Antibody Fv variants against a PEGA domain-containing protein from Bacillaceae

Target sequence: MIDTAYVEIKCARELYAASRKYRVFINDHFVGSLKRRQKMTIEVPAGTHKLFATNDASFTETLELSIQEGDKVSYQLKGCRDKSLSFTKILAI

Starting Fv, with each chain numbered sequentially: VH: QVQLVQSGAEVKKPGSSVKVSCKASGGRFEFYIYSWVRQAPGQGLEYLGYINAISGSLNYNEKFKGRVTITADKSTSTAYMELSSLRSEDTAVYYCAREDPSDEEPDEDSFVWGQGTMVTVSS VL: DVVMTQSPLSLPVTLGQPASISCRSSQSLLTFFGTIDLNWFQQRPGQSPRRLIYKVSNRDSGVPDRFSGSGSGTDFTLKISRVEAEDVGVYYCMQASHLPRTFGQGTKLEIK

Co-folded model of the target and the binder:
């Protein structure tokens, strides 16, 4: 009855943030923490969502996601050499 | 230890606007949510809205129908609330509050209130 | 908007006795992410509010263990196992599961 979809977030293996955890937020709700090499899959209702993540030093851009029922969207979260954080969409083949 | 210091009391005429400031000392300003809450004399707490300084997201209580504007200025570590088209029923103490939205490992700074700002609207 | 209803609104208690405050929401506070963002605040006379409990049952830092929260869905309770004189004030529940965030009416705790 509920139109659901999934957001998968995979944390990169980047050494620059290896010891830190990343806090993940959807629609301003904290949905969990993610450490290097870990992944999380979060069930969401279909529709529009705002995604961002932080560590103690930086945060990503806020992504606006439009997700249809039954979709699974995947993003890689990584820290960069300049200490910034980013999401990169993982495309299905 | 974080403190939220608000601007001083204000006396306003109906139909005017008031802008209350909330300066955060200590901590990293842009990693928190800043909320505004009011309390009319002898009454309970009423939520006005928030700004998520991390994402820039805003949320307003529809009861105020666009009369409330919430902003943040990270260069001065200050959050603001402006209430326009003031009415006598807007007479209240206005509080700001800062919260850590992750709530992992909370400490005494995880949820902090300002001292309140009395706004009196009288003709 | 989610309506938060507290009872009782006035709570006279004898020092050293337990106290219990109920908070009911007009709709479930369970978020799609499996969290329940129900908070309790204490406002002592003449002071700003202070958070006591977050996410139903978690005590904030520095909150005495005589305070506990419980509940689920729409029904929530704040308990004080042994009331002390410093506990006088008004207690508010607040939900942050739905927008806008909303408070209950408050419960005034007094020593009789």
């Amino acid at each position: 009855m509920i139109d659901t979809a999934y957001v998968e977030i995979k944390c990169a293996r980047e050494l620059y943030a290896a010891s830190r955890k990343y806090r993940v937020f959807i629609n301003d709700h904290f949905v969990g923490s993610l450490k290097r090499r870990q992944k999380m899959t979060i069930e969401v209702p279909a529709g529009t969502h705002k995604l961002f993540a932080t560590n103690d030093a930086s945060f990503t851009e806020t992504l606006e996601l439009s997700i249809q029922e039954g979709d699974k969207v995947s993003y890689q979260l990584k820290g960069c050499r300049d200490k910034s954080l980013s999401f990169t969409k993982i495309l299905a083949i | 230890q974080v403190q939220l210091v608000q601007s001083g009391a204000e006396v306003k005429k109906p139909g005017s606007s008031v802008k209350v400031s909330c300066k955060a000392s200590g901590g990293r300003f842009e990693f928190y949510i800043y909320s505004w809450v009011r309390q009319a004399p002898g009454q309970g707490l009423e939520y006005l809205g928030y700004i998520n300084a991390i994402s820039g997201s805003l949320n307003y209580n529809e009861k105020f129908k666009g009369r409330v504007t919430i902003t943040a200025d990270k260069s001065t570590s200050t959050a603001y609330m402006e209430l326009s088209s003031l009415r006598s029923e807007d007479t209240a103490v206005y509080y700001c509050a800062r919260e850590d939205p992750s709530d992992e490992e909370p400490d005494e700074d995880s949820f902090v209130w300002g001292q309140g700002t009395m706004v009196t609207v009288s003709s | 908007d989610v309506v938060m209803t507290q009872s009782p609104l006035s709570l006279p208690v004898t020092l050293g006795q337990p106290a219990s405050i109920s908070c009911r929401s007009s709709q479930s506070l369970l978020t799609f992410f499996g969290t329940i963002d129900l908070n309790w605040f204490q406002q002592r006379p003449g002071q700003s509010p202070r958070r006591l409990i977050y996410k139903v049952s978690n005590r904030d830092s520095g909150v005495p263990d005589r305070f506990s929260g419980s509940g689920s869905g729409t029904d929530f309770t704040l308990k004080i196992s042994r009331v002390e004189a410093e506990d006088v004030g008004v207690y508010y529940c607040m939900q942050a599961s739905h927008l806008p965030r909303t408070f209950g009416q408050g419960t005034k705790l007094e020593i009789k």

All structures and outcomes here are computed predictions, not experimental measurements.

1. If VH I54Q were made, would binding to the target suffer? Prediction: No, it would hold about steady. In the starting design, which is the first parent, this CDR-H2 isoleucine rests against target F52, T54 and F59. Glutamine keeps only target F52, while VH S57 gains a hydrogen bond to target K50, perhaps offsetting the lost packing. The substitution is not kept.

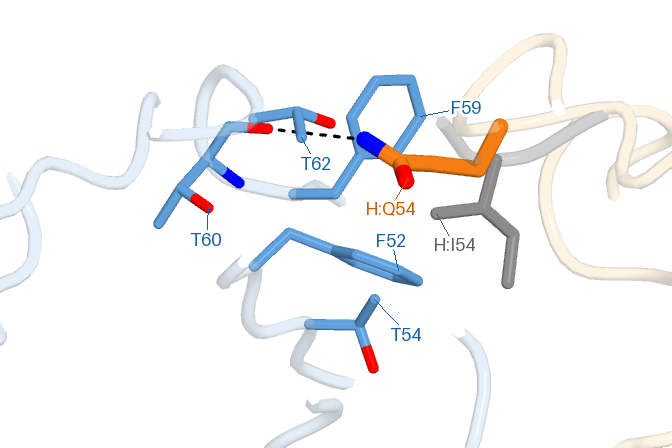
VH I54Q near target F52, T54 and F59, with the old side chain gray, the new one orange and target residues blue. These views use one predicted model apiece and draw its polar contacts as dashes; some don't hold up in repeat predictions, and the text doesn't count them.

2. Is the VH N52I variant expected to strengthen or weaken binding? Prediction: Neither; binding stays about the same. Isoleucine still touches target D28 but cannot hydrogen-bond to it as asparagine does. VH S55 also loses its bond to that aspartate, VH F31 leaves target F59, and VL F32 leaves target I2. A new hydrogen bond from VH S57 to target K50 may partly compensate. The parent stays.

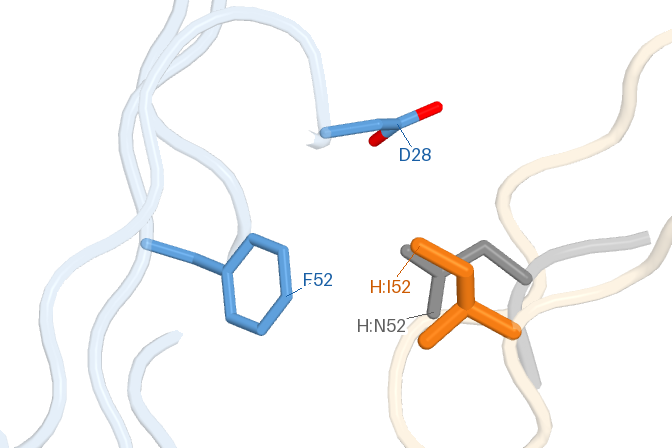
VH N52I beside target D28 and F52.

3. For binding to the target, is VH E104N an upgrade or a downgrade? Prediction: A downgrade. The parent's CDR-H3 glutamate forms a salt bridge with target K21, lies against target F30 and hydrogen-bonds to target S33. The variant cannot be placed reliably, so its contacts are unknown, but removing the negative charge beside a lysine is a likely cost.

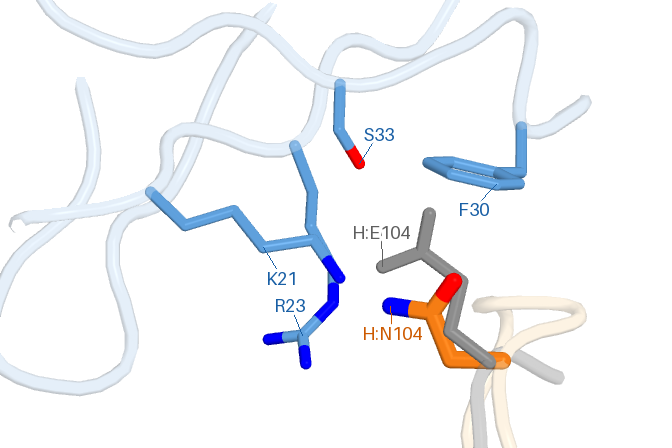
VH E104N with target K21, R23, F30 and S33.

4. How would you characterise the impact of VH E104D on the bound state? Prediction: The bound state is stabilised. Aspartate preserves the contacts with target K21, F30 and S33 and adds packing and a salt bridge with target R23. VH S102 shifts its packing from target R23 to F25. The shorter acid seems to position its charge better between the basic residues. This variant becomes the parent.

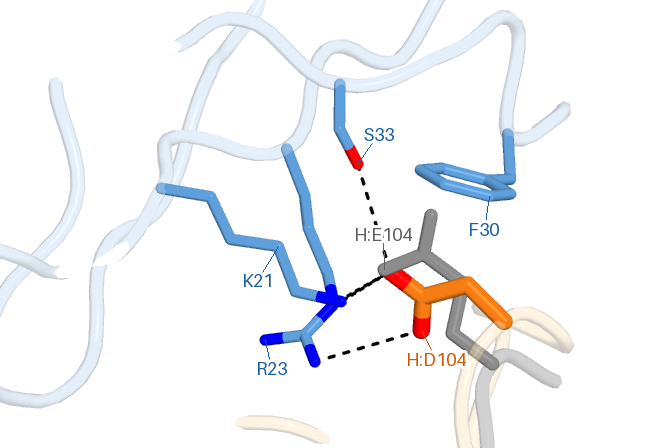
VH E104D with target K21, R23, F30 and S33.

5. Would binding suffer if VH F31I were made? Prediction: Yes, severely. The CDR-H1 phenylalanine sits against target T54, S58 and F59, whereas isoleucine only grazes F59. Hydrophobicity alone appears insufficient, and this patch probably needs the reach and broad face of a ring.

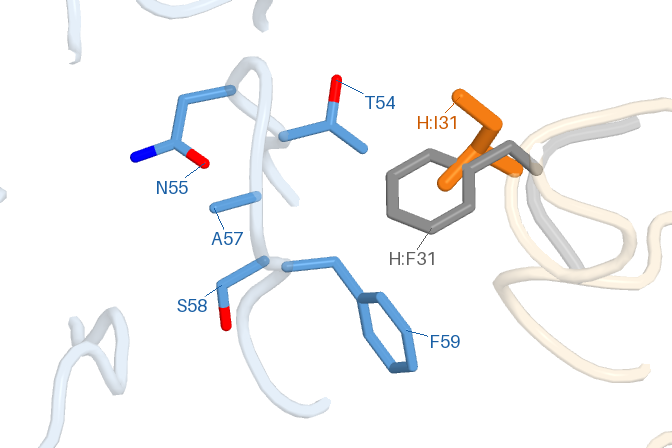
VH F31I near target T54, S58 and F59.

6. Is VH N52R expected to strengthen or weaken binding? Prediction: It weakens binding. In place of asparagine's hydrogen bond and packing at target D28, arginine makes a salt bridge, bonds to that residue's backbone and reaches target F25. However, VH Y50 and S55 lose their hydrogen bonds to target D28, and VH E30 leaves target F59. The long cation may displace more than it contributes.

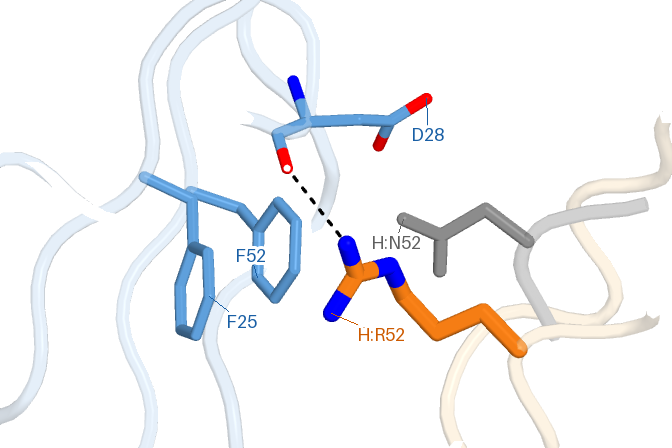
VH N52R among target F25, D28 and F52.

7. Is VH R28Y an upgrade or a downgrade for binding? Prediction: A large downgrade. This CDR-H1 arginine hydrogen-bonds to the backbone of target loop residues D56 and A57 and leans on A57. No dependable bound structure emerges with tyrosine, whose rigid ring and lone hydroxyl probably cannot reproduce the bonding of a flexible arginine.

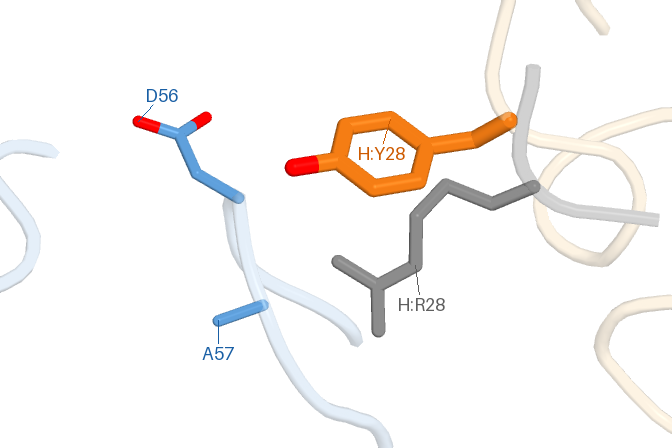
VH R28Y beside target D56 and A57.

8. What does VH S55H do to the bound state? Prediction: It destabilises it. The CDR-H2 serine hydrogen-bonds to target D28 and touches target F52 and T62. Histidine instead meets target F52, F59 and E61 and bonds to the backbone of target T60, while VH E30 loses target F59. The new contacts apparently do not make up for a small hydroxyl group fitted against the aspartate.

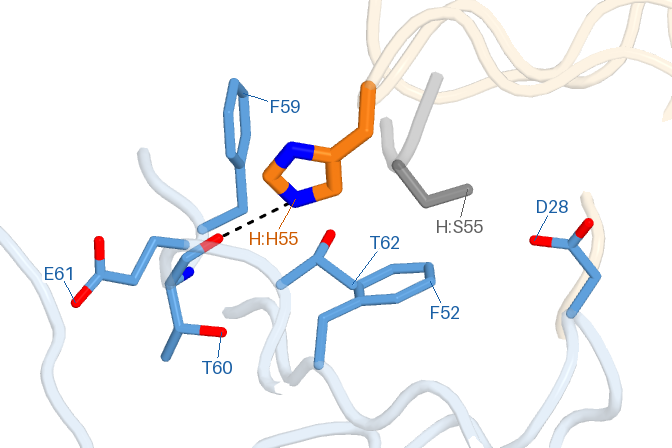
VH S55H with target D28, F52, F59, T60, E61 and T62.

9. If VH S102I were made, would binding suffer? Prediction: Yes, greatly. In the parent, this CDR-H3 serine lies against target F25 and F30. Aromatic neighbours might seem to invite a hydrophobic residue, but the variant's placement is too uncertain to read contacts from. A bulky, branched side chain may simply not fit.

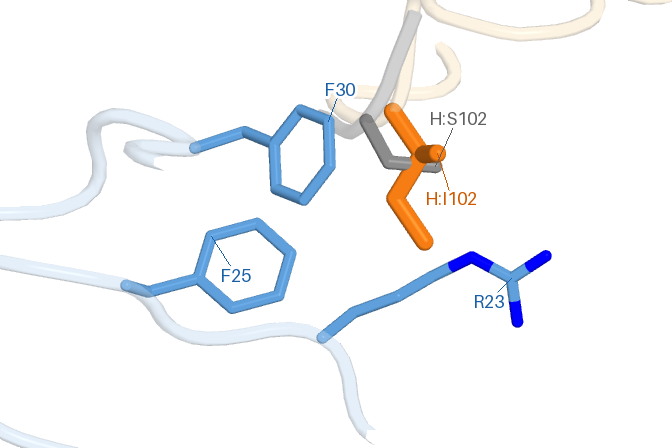
VH S102I near target R23, F25 and F30.

10. Should VH S55N strengthen or weaken binding? Prediction: It weakens binding sharply. Asparagine retains a hydrogen bond to target D28 but gives up serine's packing against target F52 and T62. Taken with the histidine variant, this suggests that the hydrogen bond is not enough and that serine's compact fit matters too.

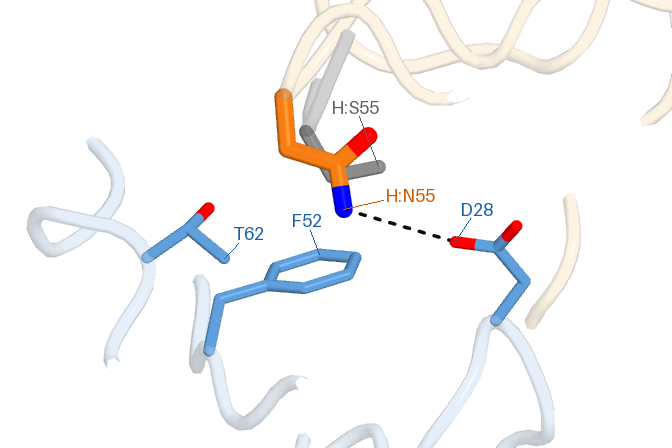
VH S55N with target D28, F52 and T62.

11. For binding, is VH E30F an upgrade or a downgrade? Prediction: Neither; a sideways move. Glutamate and phenylalanine both rest against target F59 from this CDR-H1 position, and the ring finds no further partner. The contact seems to depend little on charge or aromatic character. The parent keeps its glutamate.

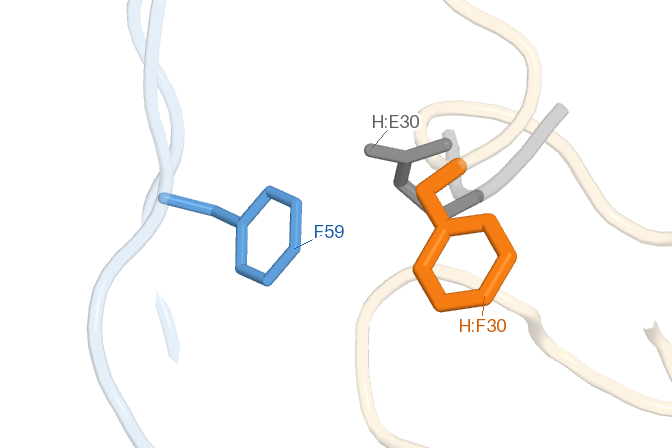
VH E30F beside target F59.

12. How does VH F31N affect the bound state? Prediction: The bound state is strongly destabilised. The substitution removes the ring that covers target T54, S58 and F59, and the resulting complex cannot be modelled with confidence. As with isoleucine, the likely problem is that a smaller side chain cannot supply the same packing surface.

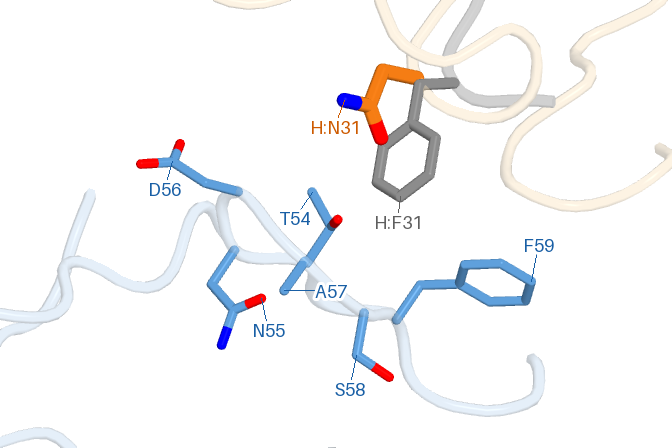
VH F31N with the target stretch from T54 to F59.

13. Would binding suffer with VH S55D? Prediction: Yes, badly. Serine hydrogen-bonds to target D28 while nestling against target F52 and T62. The variant yields no trustworthy bound arrangement, so the cause must be inferred: aspartate is larger, lacks the donor hydroxyl and would bring a negative charge close to target D28.

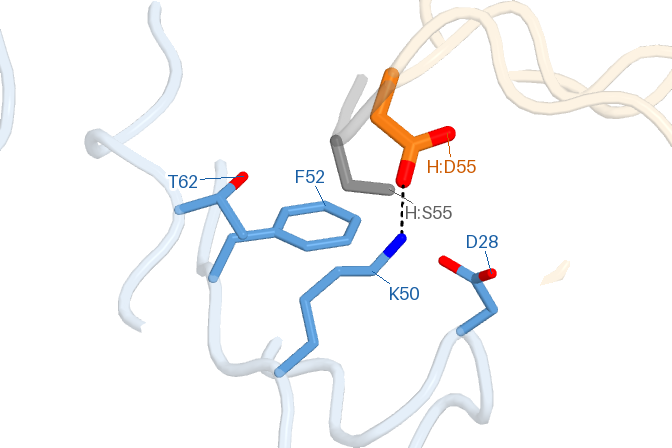
VH S55D near target D28, K50, F52 and T62.

14. Is VH N52F expected to strengthen or weaken binding? Prediction: It strengthens binding. Phenylalanine gives up the hydrogen bond to target D28 but stays against that residue and also meets target F52. VH I54 trades packing on target T54 for a backbone hydrogen bond with target T62, and VH S102 regains its packing against target R23. Since isoleucine made little difference here, the benefit plausibly comes from one ring reaching another. This variant, which also carries VH E104D, becomes the parent.

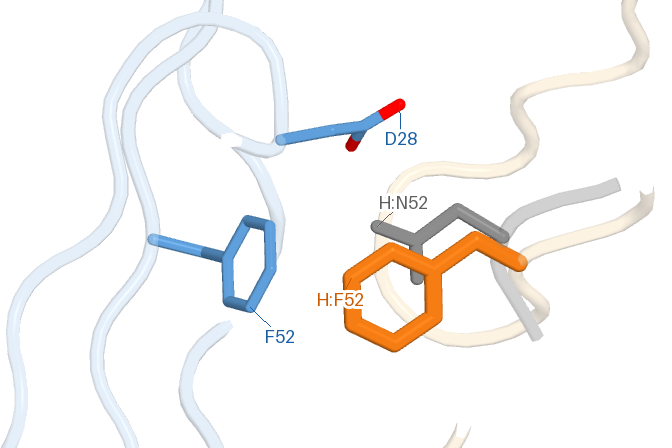
VH N52F beside target D28 and F52.

15. Is VH A53L an upgrade or a downgrade for binding? Prediction: An upgrade. Neither alanine nor leucine at this CDR-H2 position touches the target consistently, so direct contacts do not explain the result. VH F31 gains packing against target T54, which hints that leucine helps position the neighbouring loop. The substitution is carried forward in the new parent.

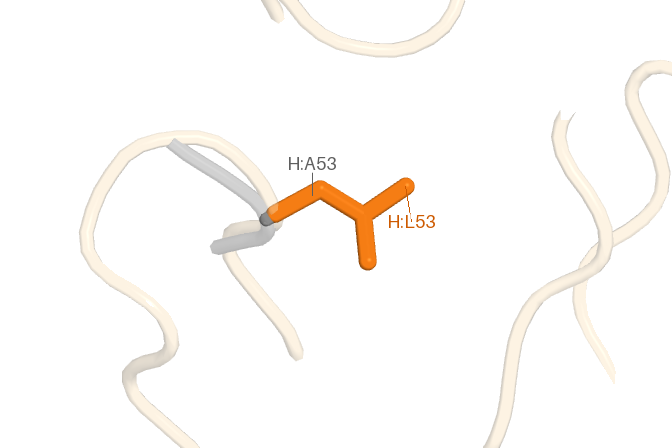
VH A53L, with no target residue near enough to be drawn.

16. How would you characterise the impact of VH F52K on the bound state? Prediction: The bound state is greatly destabilised. Lysine still touches target D28 but loses target F52. Also gone are the packing of VH F31 against target S58, the backbone hydrogen bond between VH I54 and target T62, and a salt bridge from VH E105 to target R23. Like arginine, lysine seems to unsettle the surrounding contacts despite the acid nearby.

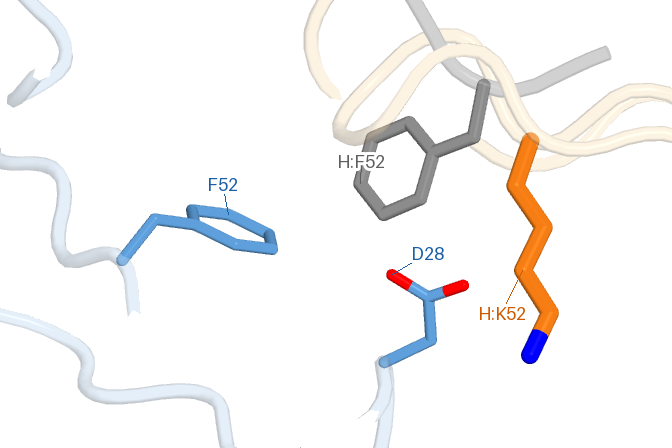
VH F52K beside target D28 and F52.

17. If VH S57R were made, would binding suffer? Prediction: Yes, by a wide margin. In the parent, this CDR-H2 serine hydrogen-bonds to target D28. Arginine lies against that aspartate and forms a salt bridge, but also approaches the positive charge of target K50. VH F52 gains contact with target F25 as VH S102 loses it, VH E30 leaves target F59, and VH I54 loses its backbone bond with target T62. Repulsion and crowding probably outweigh the salt bridge.

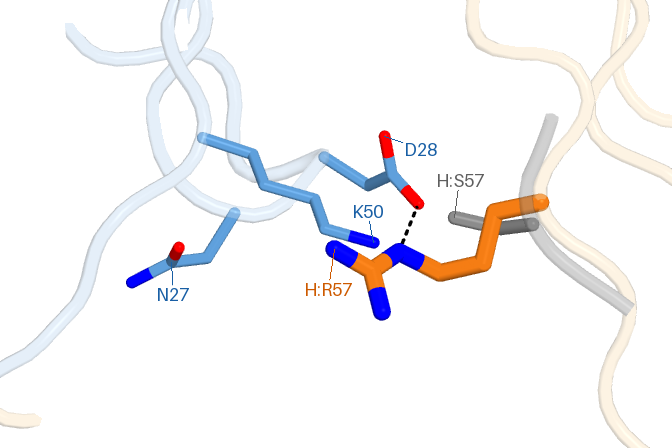
VH S57R with target N27, D28 and K50.

18. In the current parent, is VH F31N expected to strengthen or weaken binding? Prediction: It weakens binding. Phenylalanine now covers target T54, A57, S58 and F59, while asparagine merely brushes target N55 and F59. VH R28 moves its hydrogen bond from the backbone of target D56 to that of A57. The drop is smaller than in the earlier parent, but lost ring packing remains the likely cause, and the substitution is not kept.

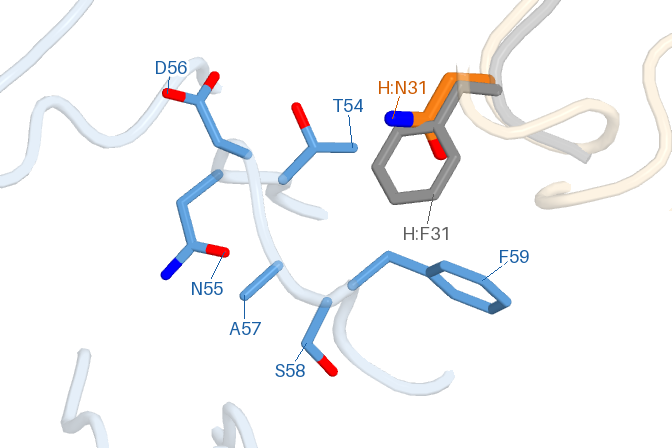
VH F31N near target T54, N55, A57, S58 and F59.

The best design overall is VH N52F + A53L + E104D, with VL unchanged. It is predicted to bind far better than the starting design, and its interface is modelled with confidence.

Final sequence: VH: QVQLVQSGAEVKKPGSSVKVSCKASGGRFEFYIYSWVRQAPGQGLEYLGYIFLISGSLNYNEKFKGRVTITADKSTSTAYMELSSLRSEDTAVYYCAREDPSDDEPDEDSFVWGQGTMVTVSS VL: DVVMTQSPLSLPVTLGQPASISCRSSQSLLTFFGTIDLNWFQQRPGQSPRRLIYKVSNRDSGVPDRFSGSGSGTDFTLKISRVEAEDVGVYYCMQASHLPRTFGQGTKLEIK

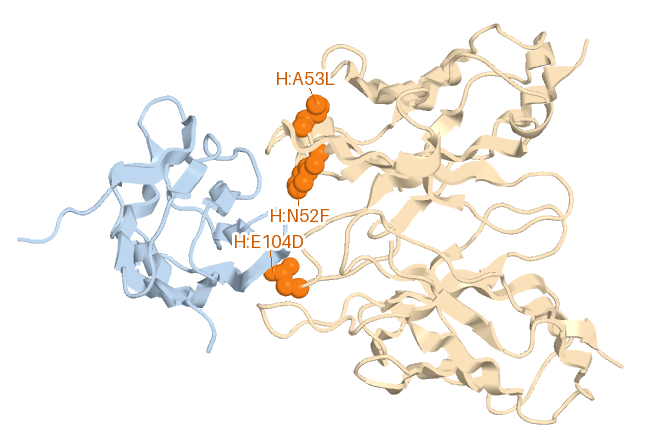
The whole final complex, with the target pale blue, the binder pale orange and the side chains of VH F52, L53 and D104 as orange spheres.

What does this target want from a binder? In CDR-H1, the predictions favor an aromatic ring at VH 31 against target T54 and A57 to F59, and arginine at VH 28 to bond with the loop backbone. Around target D28 and F52, they favor phenylalanine at VH 52 and small, hydrogen-bonding serines at VH 55 and 57, with leucine at VH 53 apparently helping indirectly.

In CDR-H3, they favor a short acid at VH 104 facing target K21 and R23, and a small residue at VH 102 against target F25 and F30. Other modelled contacts come from positions never varied: VH P101 meets target F25, VH E105 pairs with target R20, K21 and R23, and VL F32 and F33 cover a largely hydrophobic surface that includes target I2, I26, V31, I42 and V44.

The predictions tolerate glutamine at VH 54 and phenylalanine at VH 30, without benefit. They argue against removing the ring at VH 31 or the charge at VH 104, placing tyrosine at VH 28, enlarging the serines at VH 55 and 102, and putting long cations at VH 52 or 57, even where these form a salt bridge with target D28.